Side-chain swaps in a minibinder against ribosomal protein L27

The target was 60S ribosomal protein L27 from Magnoliopsida: MKFLKPNKAVIVLQGRHAGRKAVIVRSYDEGTRDRPYGHCLVAGISKYPKKVIRKDSEKKTAKKSRVKAFVKLVNYNHIMPTRYTLDVDFKDVVSGSSSSNAATELFQSRDNKVTASKQIKARFEERFKTGKNRWFFSKLRF

The starting design was a helical minibinder of 63 residues: DIIERKFELYFRVYKAIYPDEKPNLEEVFEELYPVMRSLSDNREKLKKAFERAVEEVKDELNQ

Predicted structure:
């Protein structure tokens, strides 16, 4: 029954971040009290990193590896699932003491959202520097 | 038809994700069905709309 799992890469289809690549952090197949429909929390890239080459200095590599990240609750019919996965751990970004309402708590405070976005950004930048998942870190071309 | 137009969008995005692959249409429908159930829980209606959407975008998928 569940087909949209954590770590699956998706394309956001609607809203400010339409066309952007994201990864599922947590899915709510049965919905939640506030959103009684299938939806998921995604972490995505709003600004993609630049290509880094082996001869770049540490300073130049860090500059090119910068991303801008976003975190968003998205209805299932506003995403396109892909076969790609991104094995990056975001549990500590969204987990509070209660998993049933963790996404709601994240969006109730701008400080929480800013903190989560910074952590997501750091995790994406670290992963990008490994050279893995190159498809995810490039802009989708239509 | 809103459902058909949504499937057409999914096909265009599918081609952008996998530009060199020939789609297995049954596998594509099965991946999209859980996503599309929010618009209709009638599987047969969704399948027929999917088939119409494939016909509408067939030439684009072959380019």
């Amino acid at each position: 029954m569940k087909f949209l799992k954590p770590n699956k890469a998706v394309i956001v289809l609607q809203g400010r971040h339409a066309g952007r690549k994201a990864v599922i952090v947590r899915s709510y197949d049965e919905g939640t009290r506030d959103r009684p429909y299938g939806h998921c929390l995604v972490a995505g890239i709003s600004k993609y990193p630049k290509k880094v080459i082996r001869k770049d200095s540490e300073k130049k590599t860090a500059k090119k590896s910068r991303v801008k990240a976003f975190v968003k609750l998205v209805n299932y019919n506003h995403i396109m699932p892909t076969r790609y996965t991104l094995d990056v751990d975001f549990k500590d970004v969204v987990s509070g003491s209660s998993s049933s309402n963790a996404a709601t708590e994240l969006f109730q405070s701008r400080d929480n959202k800013v903190t989560a976005s910074k952590q997501i950004k750091a995790r994406f930048e670290e992963r990008f520097k490994t050279g893995k998942n190159r498809w995810f870190f490039s802009k989708l071309r239509f | 038809d809103i459902i058909e137009r949504k499937f057409e969008l999914y096909f265009r995005v599918y081609k952008a994700i996998y530009p060199d692959e020939k789609p297995n249409l049954e596998e594509v429908f099965e991946e999209l069905y859980p996503v599309m159930r929010s618009l209709s829980d009638n599987r047969e209606k969704l399948k027929k709309a999917f088939e119409r959407a494939v016909e509408e975008v067939k030439d684009e998928l072959n380019q």

The site centred on target residues Y76 to Y84. Binder helix 1 lay across target M80 and nearby nonpolar residues, including I11, L13 and L140. The following binder loop met target R83 and Y84, while helix 2 reached target F3, L4, Y76, N77 and P81. All structures and binding outcomes here were computed, and none was tested by experiment.

Round 1 tried Y18F in the binder loop, where the tyrosine rested against target R83 and Y84 and hydrogen-bonded to the R83 backbone. The swap was predicted to impair binding severely, and no reliable pose emerged. Phenylalanine lacks only the hydroxyl, which suggests that its hydrogen bond anchored the loop.

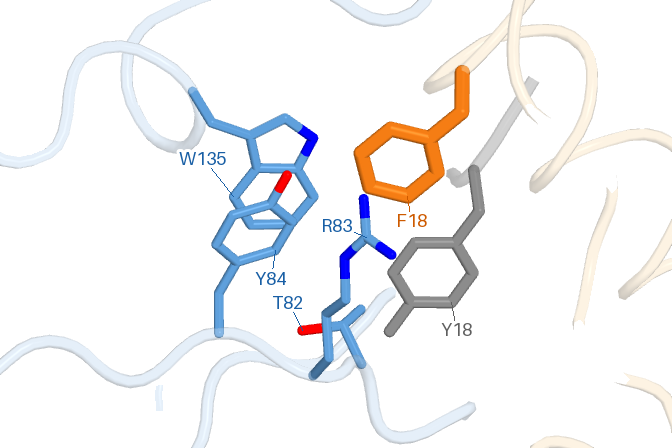
Y18F is shown with the old side chain gray, the new one orange, and target T82, R83, Y84 and W135 blue. Only one of the repeated predictions is pictured each time, with dashes for its possible hydrogen bonds; the text follows the consensus of the predictions, so the two can differ.

Round 2 paired Y18M, at the same loop position, with V35L, whose valine touched target L4, Y76 and P81. Predicted binding was greatly impaired, and the binder could not be placed with confidence. Losing the hydroxyl may have been enough, so the leucine's effect remained unknown.

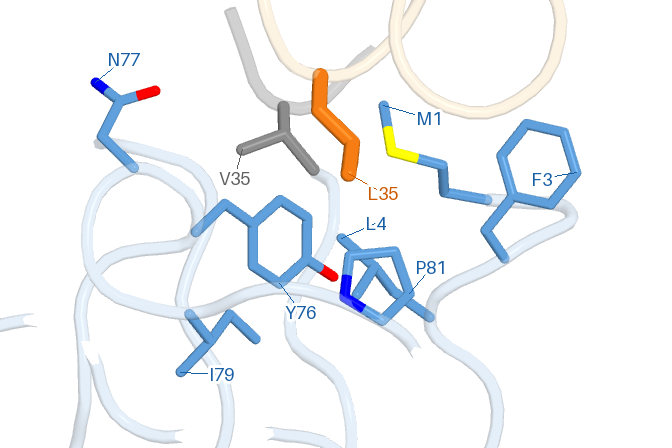
V35L is shown among target F3, L4, Y76, I79 and P81.

Round 3 made Y10K in helix 1. The tyrosine lay against target L13 and M80 and hydrogen-bonded to the N77 backbone. This swap was predicted to improve binding greatly and became the current lead. Lysine kept those contacts and added a bond to the target I79 backbone. Binder L9, V35 and L39 also gained contacts, although K6 lost its bond to target N77. A long, flexible chain ending in an amine probably suited backbone carbonyls beside a nonpolar surface.

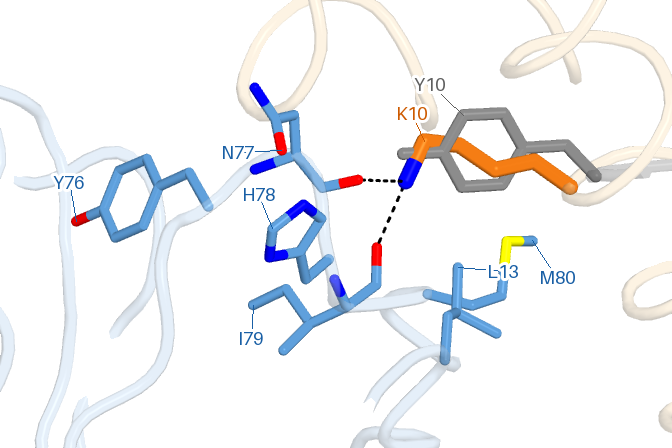
Y10K is shown beside target L13, N77, I79 and M80.

Round 4 introduced R37W in helix 2, where the arginine only grazed target F3 and E30. It was predicted to impair binding and was dropped. The tryptophan and binder P34 both gained contact with target M1, which does not explain the decline.

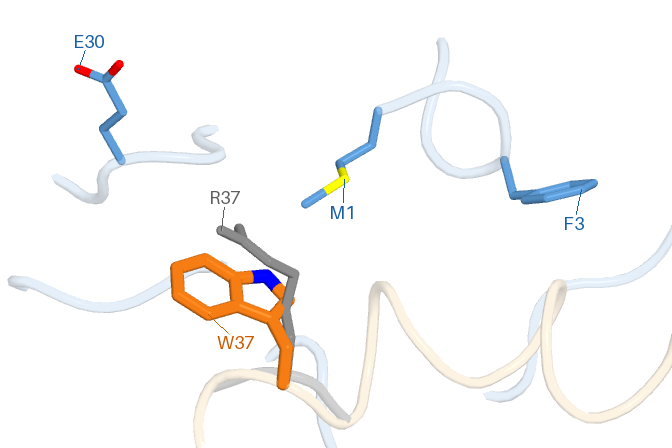
R37W is shown near target M1, F3 and E30.

Round 5 tested E31Q, replacing a helix 2 glutamate that formed a salt bridge with target R83. Predicted binding was essentially unchanged, so the current lead stayed. Glutamine touched target F3 and hydrogen-bonded to the P81 backbone, perhaps offsetting the loss of the salt bridge and of binder P34's contact with target F3.

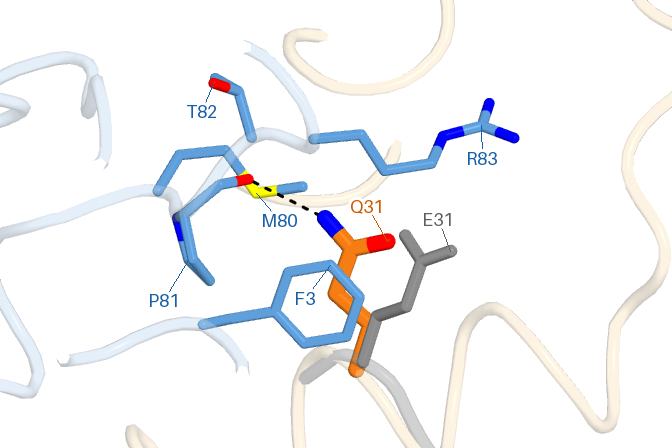
E31Q is shown with target F3, P81 and R83.

Round 6 combined L9N/L32F, at leucines that touched target L13 and M80 respectively. Together they were predicted to impair binding sharply. The asparagine hardly reached target L13, while the phenylalanine still met M80. Either lost nonpolar contact or added bulk could have been responsible.

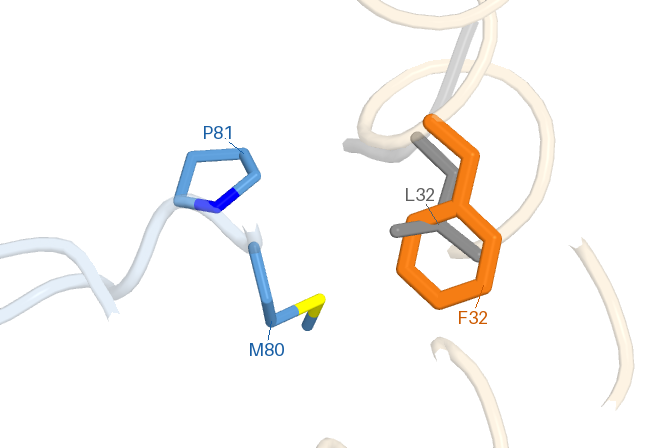
L32F is shown beside target M80 and P81.

Round 7 brought Y14K/V35K. The tyrosine touched target M80 and hydrogen-bonded to R83, and the valine sat among target L4, Y76, I79 and P81. A large impairment of binding was predicted, with no trustworthy pose. Placing charges against largely nonpolar surfaces was probably costly, though neither swap was tested alone.

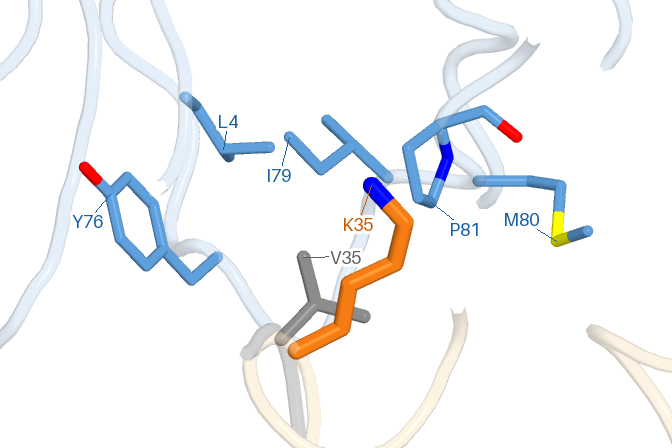
V35K, laid onto the earlier design's pose, is shown with target L4, Y76, I79 and P81.

Round 8 tried Y18H at the tyrosine that met target R83 and Y84. This was predicted to impair binding strongly. Histidine still touched target R83 but lost the backbone bond and the Y84 contact, and binder Y14 and I17 lost contacts too. As with the other replacements here, the likely deficit was a hydrogen-bond donor with tyrosine's reach.

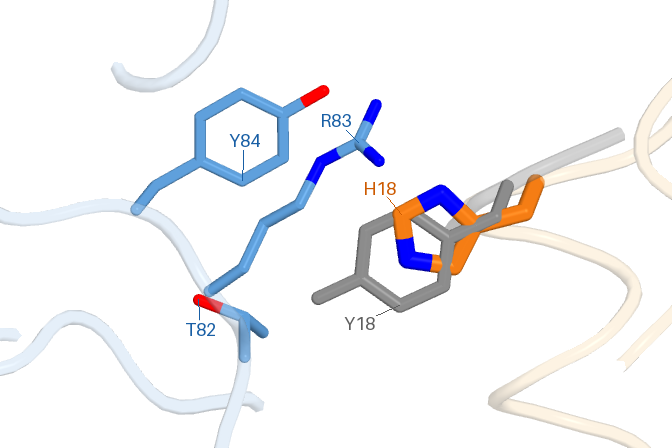
Y18H is shown with target T82, R83 and Y84.

Round 9 made K10N, where the lysine touched target L13, N77 and M80 and bonded to the N77 and I79 backbones. Modelled binding was heavily impaired. Asparagine kept only the M80 contact, and amid other shifts binder E31 lost its salt bridge. Although polar, asparagine was probably too short to reach the same backbone groups.

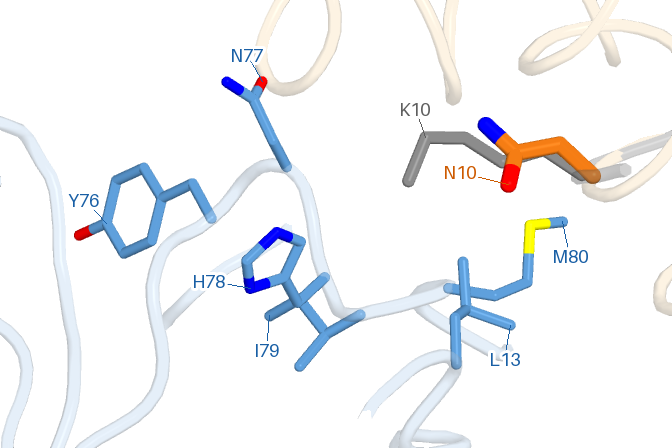
K10N is shown beside target L13, N77, I79 and M80.

Round 10 tested A16L at a helix 1 alanine nestled against target L140 and F142. The swap was predicted to impair binding greatly. Leucine found no lasting contact, and neighbouring binder I17 lost target L140. There was apparently too little room for the larger side chain.

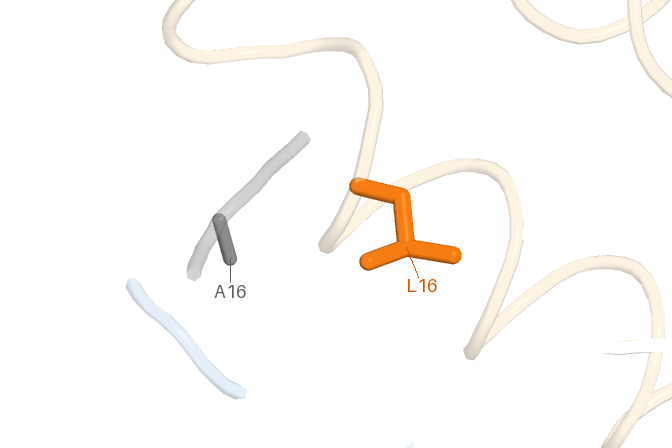
A16L is shown with the old binder laid onto the new pose and no target residue close enough to draw.

Round 11 introduced S38Q in helix 2, where the current lead's serine only brushed target N77. It was predicted to improve binding and was carried forward with Y10K. Glutamine rested on target N77 and hydrogen-bonded to target N75, N77 and the G38 backbone. Its extra length likely brought an amide, which can both donate and accept hydrogen bonds, within range of this polar patch.

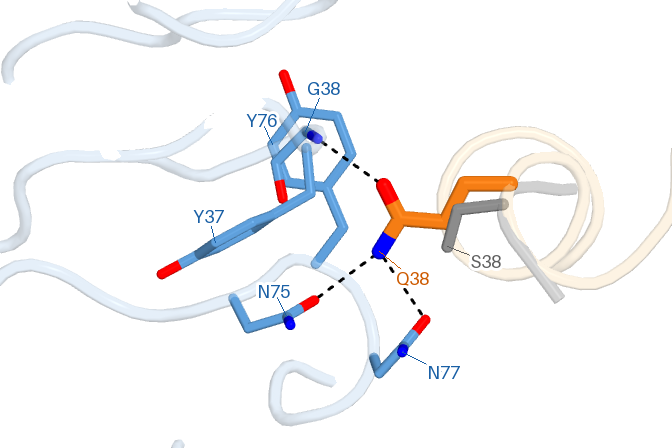
S38Q is shown with target G38, N75 and N77.

Round 12 tried N24D at a loop residue with no persistent target contact. Predicted binding stayed about level, and the swap was not kept. Aspartate also stayed clear of the target, so its charge presumably mattered little.

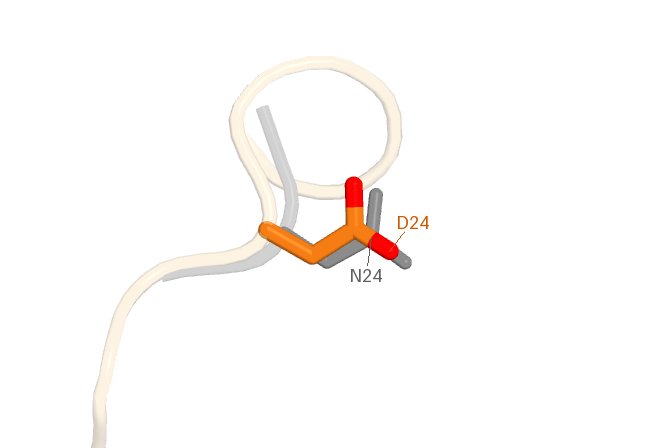
N24D is shown with no target residue close enough to draw.

Round 13 made R37E, where the arginine now just skimmed target M1. No appreciable change in binding was predicted, and the current lead stood. Glutamate made no stable contact, suggesting that charge at this edge was unimportant.

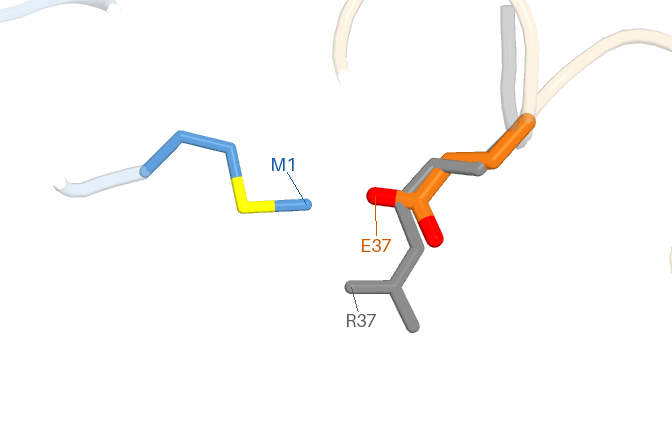
R37E is shown near target M1.

Round 14 tested K10A, replacing the lysine that touched target M80 and bonded to the N77 and I79 backbones. This was predicted to impair binding severely. Alanine made neither bond and scarcely reached M80, while binder I17 and Q38 also lost some packing. Position 10 again seemed to need both length and a donor.

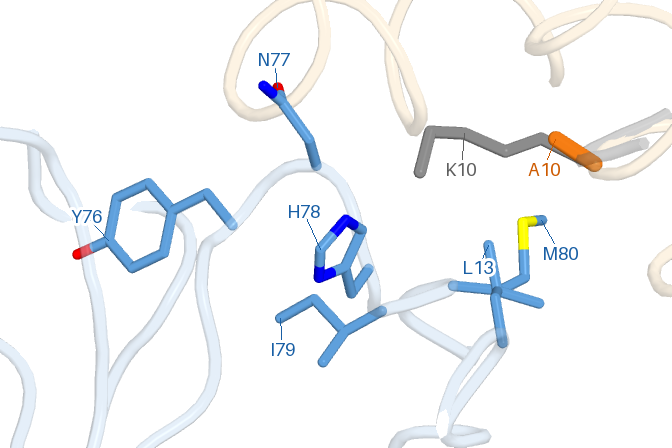
K10A is shown beside target L13, N77, I79 and M80.

Round 15 placed Y14P in helix 1, at the tyrosine that met target M80 and R83. Predicted binding was drastically impaired, and no dependable pose was found. Proline cannot reproduce those side-chain interactions and tends to break helices, and either effect could account for the result.

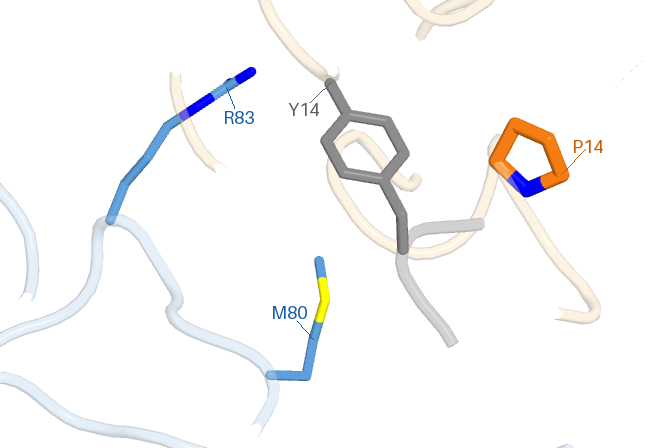
Y14P, laid onto the earlier design's pose, is shown with target M80 and R83.

Round 16 tried P34I, replacing a helix 2 proline that leaned on target M1. It was predicted to impair binding greatly, and the pose was too uncertain to supply an explanation. The proline may have shaped the helix in a way that positioned its neighbours.

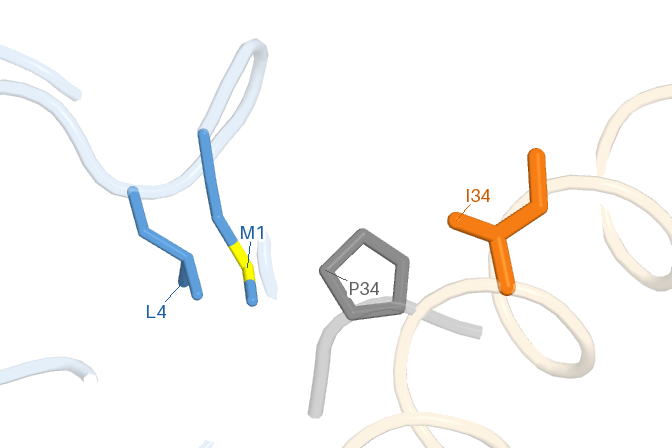
P34I, laid onto the earlier design's pose, is shown with target M1 and L4.

Round 17 combined I2Y/K47R in helices 1 and 3, where neither old residue had a lasting target contact. The pair was predicted to improve binding, and both swaps joined the current lead. The tyrosine hydrogen-bonded to target N77, while the arginine stayed off the interface. Binder K10 moved a backbone bond from target N77 to Y76, and binder Q38 lost its packing against N77. The tyrosine's bond is a plausible contributor, but neither swap was isolated.

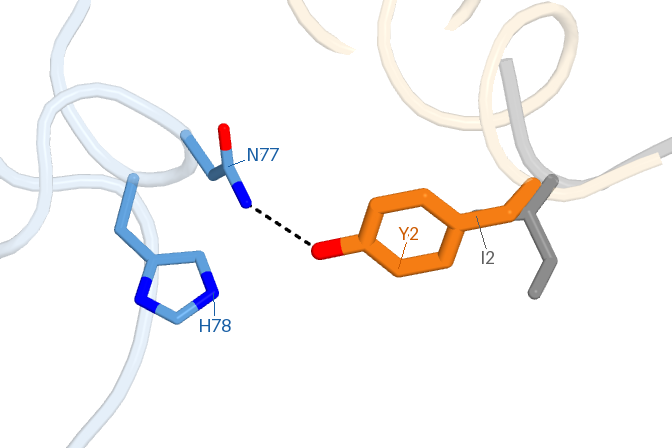
I2Y is shown beside target N77 and H78.

Round 18 paired A16S/Q38L. The alanine touched target L140 and F142, and the glutamine bonded to target G38, N75 and N77. These swaps were predicted to impair binding strongly. Serine kept only the L140 contact, and leucine lay against target Y37, Y76 and N77 without hydrogen bonds. Binder V13 also lost target F142. The cost could have come from the missing bonds, the looser nonpolar packing, or both.

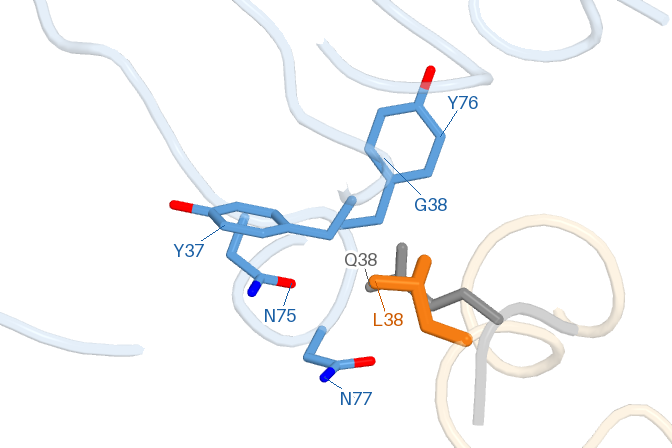
Q38L is shown with target Y37, G38, N75, Y76 and N77.

The best design overall came from round 17 and carried I2Y/Y10K/S38Q/K47R, which together were predicted to improve binding greatly over the start: DYIERKFELKFRVYKAIYPDEKPNLEEVFEELYPVMRQLSDNREKLRKAFERAVEEVKDELNQ

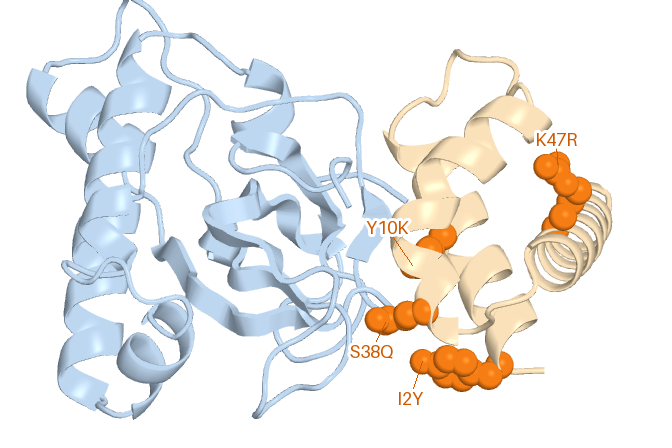
The final complex is shown with the target pale blue, the binder pale orange, and side chains that differ from the start as orange spheres.

For this target, the predictions favor a binder that covers the nonpolar surface around M80 and reaches the polar groups beside it. Binder V13, Y14, I17, L32 and V35 supplied much of that cover, with a small A16 against target L140 and F142. The favored hydrogen-bonding side chains were long: lysine at binder position 10 for the target backbone between Y76 and I79, tyrosine at 18 for the target R83 backbone, and glutamine at 38 for target G38, N75 and N77. Tyrosine at 2 may also help.

The predictions argue against shortening binder K10, removing the Y18 hydroxyl, enlarging A16, putting proline at 14, exchanging P34 for isoleucine, or placing tryptophan at 37. Less certainly, because those swaps came in pairs, they discourage polar or charged side chains on the nonpolar face. Charge changes at binder positions 24, 31 and 37 were tolerated but brought no predicted gain.